Researcher: This site asks a binder to cover exposed hydrophobic side chains on a helix and a neighbouring strand while accommodating the acidic and basic residues among them. The target is an NADH dehydrogenase from Cyperoideae, possibly just one domain, and the binder is a nanobody, numbered sequentially rather than by an antibody scheme.

Target: MAWRGNLSKGIKELRFLFCQTSPASSQTRDFVIKNYADLKTKNPKLPILIRECSGVEPQIWARYDMGVERCVRLDGLTAEQINAKLEEMAKAG

Starting nanobody: QVQLVESGGGLVQAGGSLRLSCAASGFSDDAEIHAWYRQAPGKEREWVAAIFTDTGVTKYADSVKGRFTISRDNAKNTVYLQMNSLKPEDTAVYYCYVIDDGDYWGQGTQVTVSA

Folding the sequences together gives this model.
């Protein structure tokens, strides 16, 4: 996935929020487990923060230049759809 | 200084079992997610299993489900991978990995499964 190496060109910080146990966060947990290492390897200086909170709805936050932030809600998405949303966030920067 | 040390690798015949250990040290907080990856010669690293440290929820790759069991000893901050019914395809260097805002890898332990 060529776009993954370009995350840090636009995005200054990523945060994944999700619940450790809820079914609503299951696909987000799967995405993080399977993809975090690749994202960090390709973007070693990009902070990718994992925030597990009881009862939180799954979501990604991206911080861009000038303090601009964007939130994408992940509820109901498959891990593949979450990957597509992250690609969209990477291109928005 | 954060360190992850894998142990328990070795040579085993197909159908056999091994138990890998990953001892974590130098963390100021508990790690959020412990995982095992493996890398066979000429292949990319692939995810094998993970455990969420606070709830004990486990996840497995389809290729190992039912044969491998990840577990954690909270008192020792040590994660284990019990590998049963080993196949030659399981031959790889196995790496411990921790997800905790940073990116922490162990040095790896070789597992070789002979026919």
């Amino acid at each position: 996935m060529a776009w993954r190496g370009n995350l840090s060109k636009g995005i200054k910080e990523l945060r994944f929020l999700f619940c450790q146990t809820s079914p609503a966060s299951s696909q987000t947990r799967d995405f993080v487990i399977k993809n975090y290492a690749d994202l960090k390897t390709k973007n070693p200086k990009l902070p990718i923060l994992i925030r597990e909170c009881s009862g939180v709805e799954p979501q990604i936050w991206a911080r861009y230049d000038m303090g601009v932030e964007r939130c994408v809600r992940l509820d109901g998405l498959t891990a593949e759809q979450i990957n597509a949303k992250l690609e969209e966030m990477a291109k928005a920067g | 200084q954060v360190q992850l040390v894998e142990s328990g690798g070795g040579l085993v015949q197909a159908g056999g079992s091994l138990r890998l250990s990953c001892a974590a040290s130098g963390f100021s907080d508990d790690a959020e997610i412990h995982a095992w990856y493996r890398q066979a010669p000429g292949k990319e690293r692939e995810w094998v299993a993970a455990i969420f440290t606070d709830t004990g929820v486990t996840k497995y790759a389809d290729s190992v489900k039912g044969r491998f069991t990840i577990s954690r000893d909270n008192a020792k901050n040590t994660v284990y991978l019990q590998m049963n019914s080993l196949k030659p395809e399981d031959t790889a260097v196995y790496y411990c990995y921790v997800i905790d805002d940073g990116d922490y890898w162990g040095q790896g332990t070789q597992v070789t499964v002979s026919a």

Modeller: All structures and outcomes here are computed, and none has experimental support. In the starting model, the binder's CDR2, CDR3 and framework residues Tyr37, Trp47 and Trp105 lie against the target helix that includes Arg29 through Lys40. CDR3 also reaches the strand around target Ile50. Each variant is compared with the template, the best design so far.

Researcher: What is the verdict on Asp101→Glu with Asp103→Asn, in the binder's CDR3?

Modeller: Predicted to be detrimental. Asp101 forms a salt bridge with target Arg51, touches Leu49 and hydrogen-bonds to the backbone of Ile50, while Asp103 rests against target Lys40. The variant cannot be placed reliably. Lengthening one acid may spoil its fit, and neutralising the other may reduce attraction to the lysine, but the effects cannot be separated.

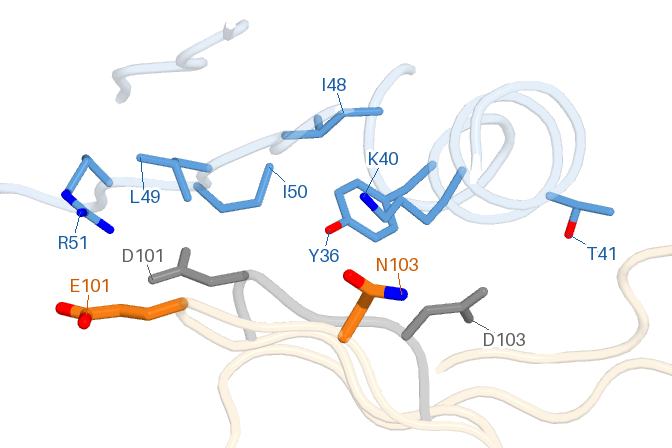
Asp101→Glu and Asp103→Asn near target Lys40, Ile50 and Arg51, with old side chains gray, new ones orange and target residues blue. Only one of the repeated predictions is pictured each time, with dashes for its possible hydrogen bonds; the text goes by what most predictions agree on, which may be fewer bonds.

Researcher: Is binding preserved with Phe52→Tyr in CDR2?

Modeller: No, predicted binding is greatly reduced. The binder's Phe52 nestles among target Phe18, Arg29, Ile33 and Glu52, and with tyrosine the model finds no dependable arrangement. A hydroxyl in a covered site needs room and a partner, which this template may not offer.

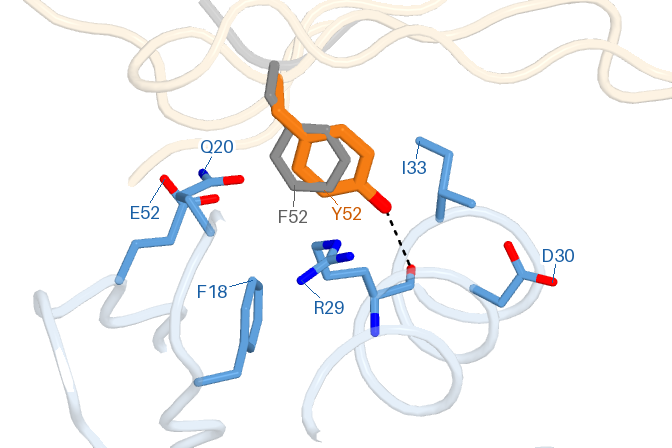
Phe52→Tyr among target Phe18, Arg29, Ile33 and Glu52.

Researcher: Would you expect Asp101→Ser to destabilise the complex?

Modeller: Yes, it is likely to be severely destabilised, and the binder's position becomes uncertain. Serine is shorter and cannot form the salt bridge to target Arg51. Together with the glutamate variant, this suggests that both charge and reach matter, although glutamate never appears alone.

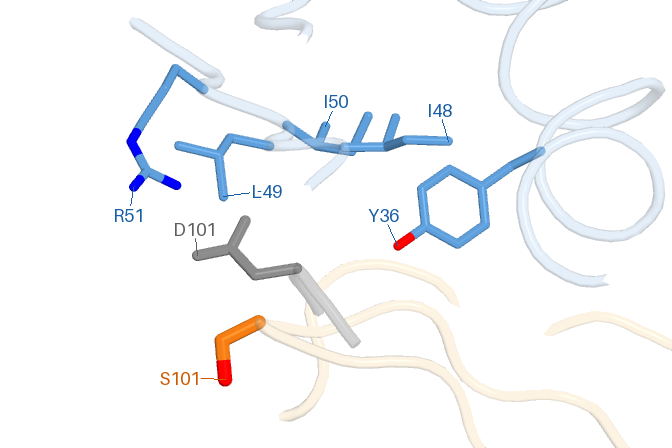
Asp101→Ser beside target Leu49, Ile50 and Arg51.

Researcher: Does Asp103→Gly strengthen or weaken the complex?

Modeller: It weakens it in the prediction, leaving no trustworthy placement. Glycine removes the side chain lying against target Lys40 and makes the loop more flexible. Both variants lacking this acid fare worse, so its charge may be useful.

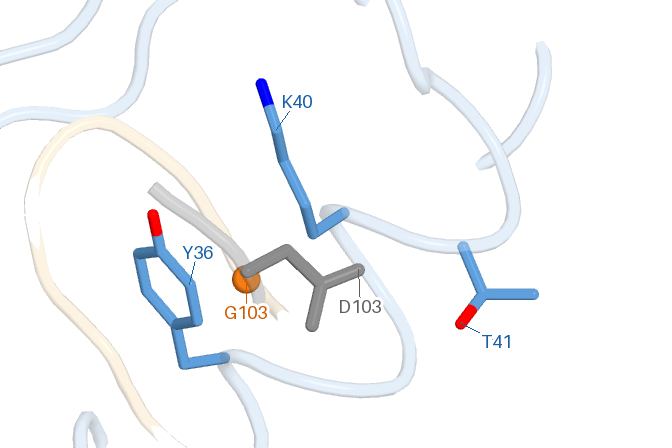
Asp103→Gly near target Tyr36 and Lys40.

Researcher: Is binding enhanced by Val57→Tyr in CDR2?

Modeller: Yes, predicted binding is enhanced. Valine only grazes target Gln20 and Thr21, whereas the larger tyrosine lies against Arg29, a side chain well suited to an aromatic neighbour. Elsewhere, binder Tyr97 gains a hydrogen bond to the backbone of target Ala37, and binder Asp103 meets target Tyr36, so the gain may be partly indirect. This becomes the template.

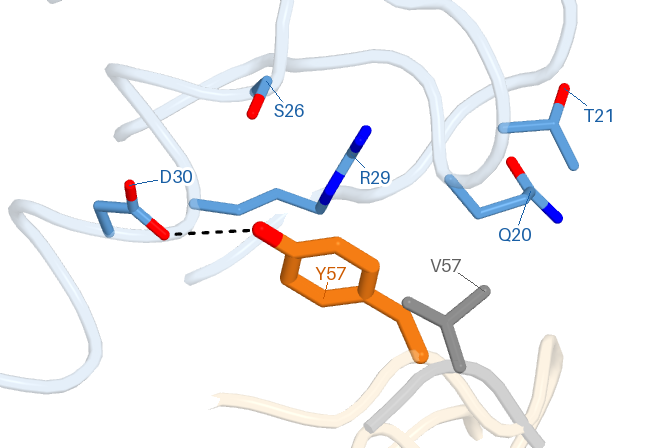
Val57→Tyr near target Gln20, Thr21 and Arg29.

Researcher: What is the verdict on Phe52→Trp combined with Gly102→Arg in CDR3?

Modeller: Highly detrimental, as modelled, with no reliable complex to inspect. Tryptophan may crowd the hollow by target Phe18 and Ile33. Arginine replaces a glycine whose backbone hydrogen-bonds to target Tyr36, adding bulk and positive charge near a basic part of the target. Either could be responsible.

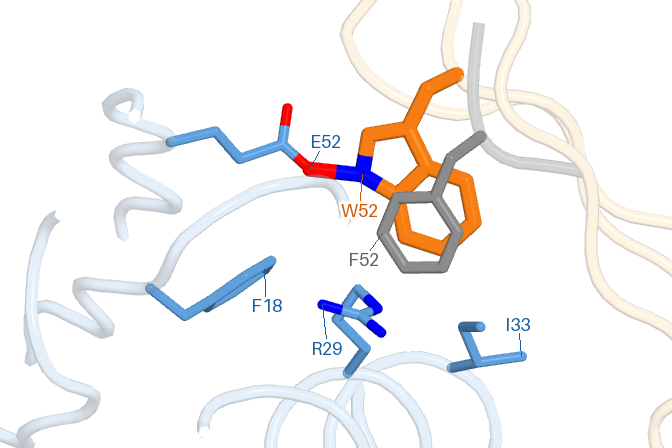
Phe52→Trp among target Phe18, Arg29, Ile33 and Glu52.

Researcher: Is binding preserved with Tyr57→Phe?

Modeller: No, it is predicted to fall sharply, and the placement becomes doubtful. Phenylalanine keeps the ring that meets target Arg29 and loses only the hydroxyl. That group may suit the polar surroundings, but it has no hydrogen bond to the target in this template, so the contacts do not explain so large a loss.

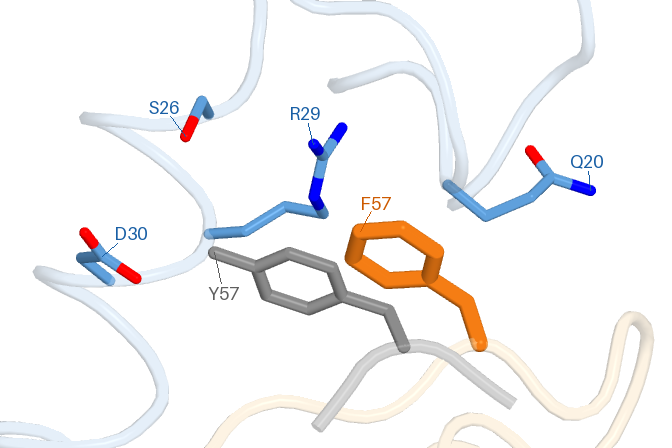
Tyr57→Phe near target Ser26, Arg29 and Asp30.

Researcher: Would you expect Glu32→Asp in CDR1, together with Asp54→Ser in CDR2, to destabilise the complex?

Modeller: No, the complex is likely stabilised. Binder Asp54 sits near the like charge of target Glu52, and serine replaces that repulsion with a hydrogen bond. Binder Glu32 only brushes the same glutamate, while Asp32 touches target Ile50 but still puts negative charge nearby. Binder Asp103 loses its contact with Tyr36. Relieved repulsion is a plausible explanation, though neither substitution is isolated. Both enter the template.

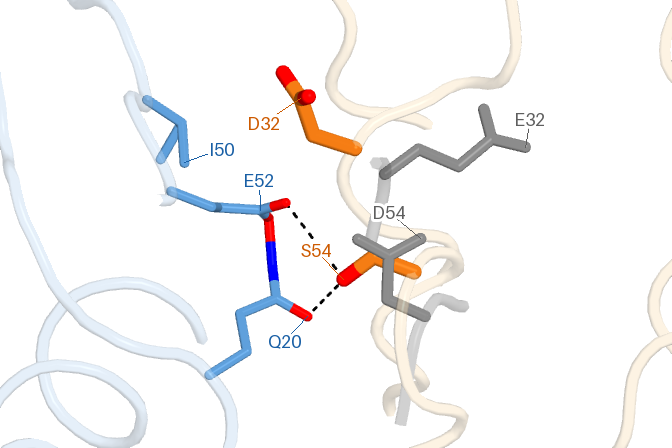
Glu32→Asp and Asp54→Ser near target Gln20, Ile50 and Glu52.

Researcher: Does Tyr97→Phe in CDR3 strengthen or weaken the complex?

Modeller: It weakens it greatly in the model, which no longer settles on a convincing position. Tyr97 covers target Ala37 and hydrogen-bonds to its backbone. Phenylalanine lacks the hydroxyl, so that polar group seems to matter in this template.

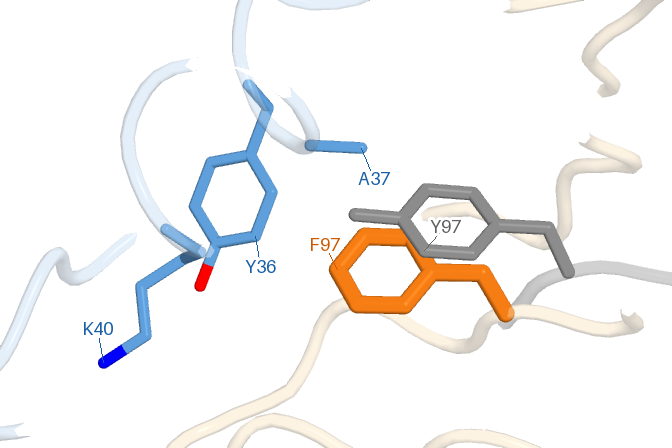
Tyr97→Phe beside target Tyr36, Ala37 and Lys40.

Researcher: Is binding enhanced by Tyr97→Glu?

Modeller: No, predicted binding is greatly diminished, again without a dependable placement. Glutamate removes the ring from target Ala37, puts a charge against a nonpolar spot and cannot normally donate a hydrogen bond. Neither a bare ring nor an acid appears to stand in for tyrosine.

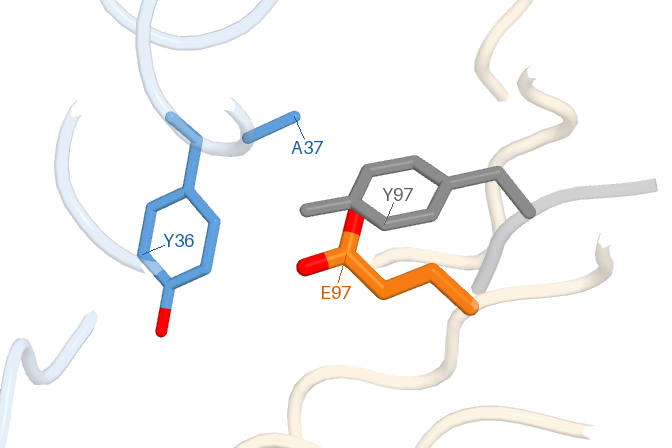
Tyr97→Glu beside target Tyr36 and Ala37.

Researcher: What is the verdict on Thr55→Ile in CDR2?

Modeller: Predicted to be strongly detrimental. Threonine leans on target Gln20, and isoleucine keeps that contact while also reaching Thr21. The added contact does not account for the loss. Perhaps this polar target loop is a poor place for a larger, wholly hydrophobic side chain.

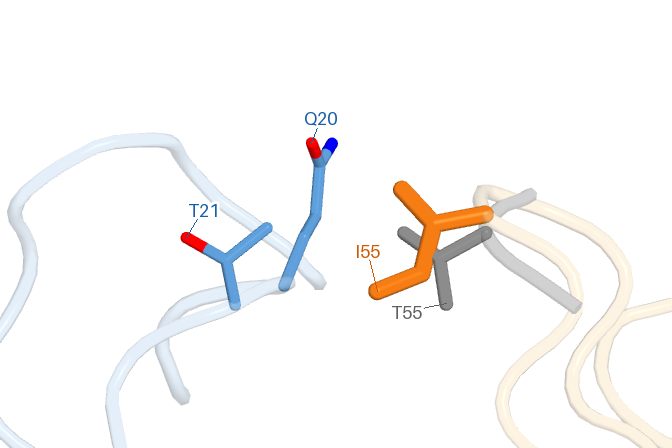
Thr55→Ile beside target Gln20 and Thr21.

Researcher: Is binding preserved with Phe52→Tyr on the current template?

Modeller: Preserved and improved, according to the prediction. The ring retains target Phe18, Arg29 and Ile33 and adds contact with Glu52, and the tyrosine hydrogen-bonds to the backbone of Arg29. The same substitution fares badly on the starting design, so the changes at binder positions 32, 54 and 57 presumably let the hydroxyl find a partner. Binder Tyr97 loses its hydrogen bond to Ala37, so that bond is evidently not always needed. Tyr52 joins the template.

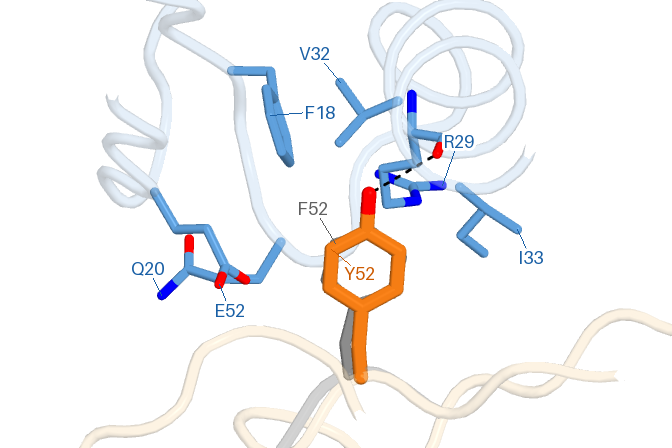
Phe52→Tyr among target Phe18, Arg29, Val32, Ile33 and Glu52.

Researcher: Would you expect Tyr52→Leu to destabilise the complex?

Modeller: Yes, it is likely to be heavily destabilised. Leucine touches only target Glu52, giving up Phe18, Arg29, Ile33 and the backbone hydrogen bond. A new contact between binder Ile99 and target Ile50 does not compensate. The hollow seems to need the reach and flat face of a ring.

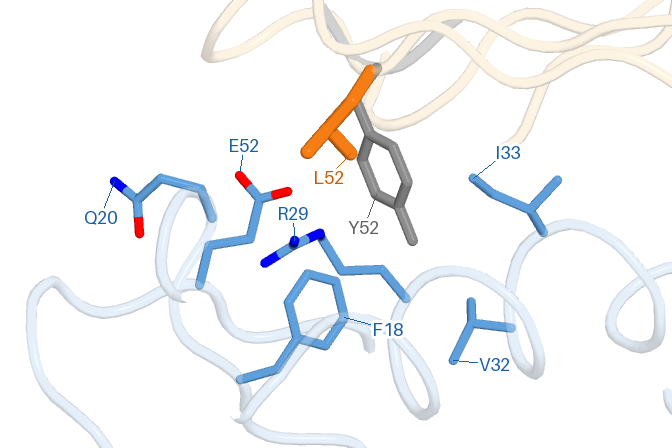
Tyr52→Leu near target Phe18, Arg29, Ile33 and Glu52.

Researcher: Does Tyr57→Asn strengthen or weaken the complex?

Modeller: It is predicted to weaken it greatly, and the binding arrangement becomes unclear. In the present template, Tyr57 hydrogen-bonds to target Asp30 and rests against Ile33. Asparagine is polar but probably too short to do both. Taken with valine and phenylalanine, this suggests the position benefits from a long ring with a polar tip.

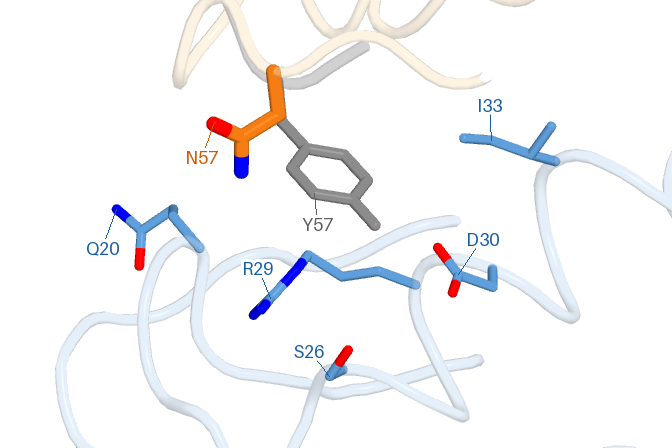
Tyr57→Asn, with the variant overlaid on the template's pose, near target Arg29, Asp30 and Ile33.

Researcher: Is binding enhanced by Asp32→Ile in CDR1?

Modeller: Yes, it is enhanced in the prediction. Isoleucine keeps the contact with target Ile50 and removes the negative charge near target Glu52, so less repulsion and a better hydrophobic match are the likely reasons. Elsewhere, binder Asp101 regains contact with target Leu49, while binder Tyr52 loses touch with target Glu52. Ile32 is carried forward.

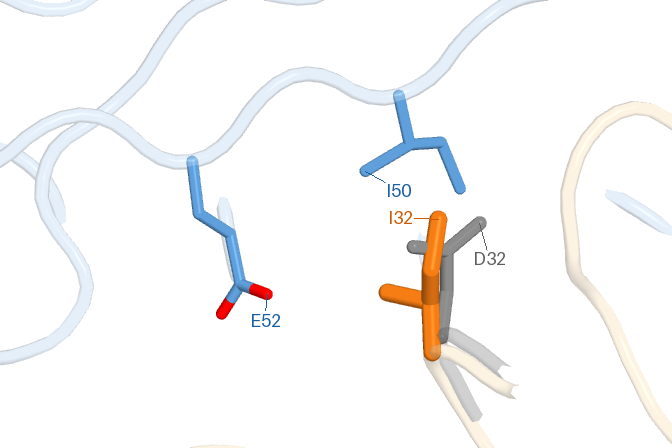
Asp32→Ile beside target Ile50 and Glu52.

Researcher: What is the verdict on Thr55→Ser?

Modeller: Neutral, as modelled. Serine touches target Gln20 just as threonine does, and binder Tyr57 picks up contact with Arg29 without a clear benefit. Given the isoleucine result, small size or a hydroxyl appears to matter more than threonine's methyl group. The template keeps Thr55.

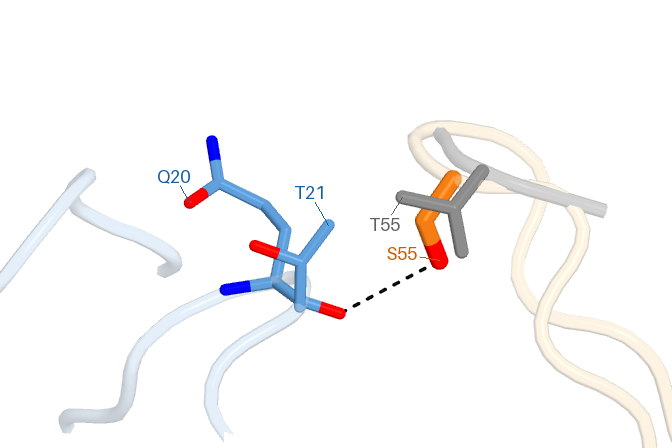
Thr55→Ser beside target Gln20 and Thr21.

Researcher: Which design is best overall?

Modeller: The one carrying Glu32→Ile, Phe52→Tyr, Asp54→Ser and Val57→Tyr. It is predicted to be far better than the start, with a confidently modelled interface.

Final nanobody: QVQLVESGGGLVQAGGSLRLSCAASGFSDDAIIHAWYRQAPGKEREWVAAIYTSTGYTKYADSVKGRFTISRDNAKNTVYLQMNSLKPEDTAVYYCYVIDDGDYWGQGTQVTVSA

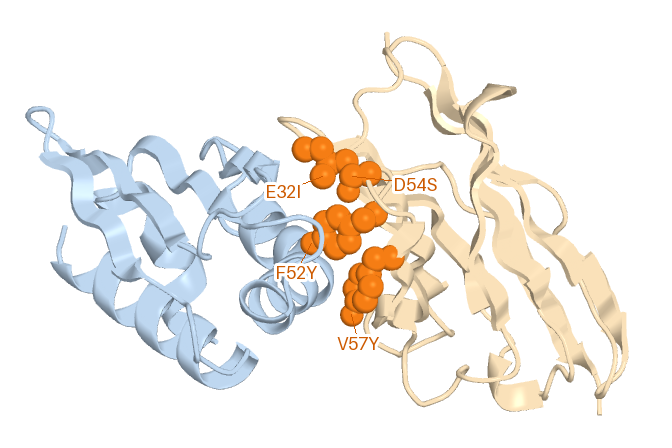
The whole final complex, with the target pale blue, the binder pale orange and side chains that differ from the start as orange spheres.

Researcher: What does this target want from a binder?

Modeller: The predictions favor aromatic cover for its helix, with polar groups placed to find partners. Binder Tyr52 fills the hollow by target Phe18, Arg29 and Ile33, though its advantage over phenylalanine depends on the surrounding residues. Binder Tyr57 spans target Asp30 and Ile33, and Tyr97 covers Ala37. Binder Tyr37, Trp47, Ala50, Ile99 and Trp105 add contact along the helix, but no variant probes them.

Around that core, they favor complementary charge: binder Asp101 paired with target Arg51, Asp103 near Lys40, and the unvaried Lys59 paired with Asp30. Near target Glu52 they favor neutral residues, with hydrophobic Ile32 against target Ile50 and Ser54 donating a hydrogen bond. Binder position 55 suits a small hydroxyl-bearing side chain. The things to avoid are acids facing target Glu52, hydrophobic bulk against Gln20, loss of the aspartates at binder positions 101 and 103, loss of the ring at 52, and removal of the ring or hydroxyl at 57 or 97.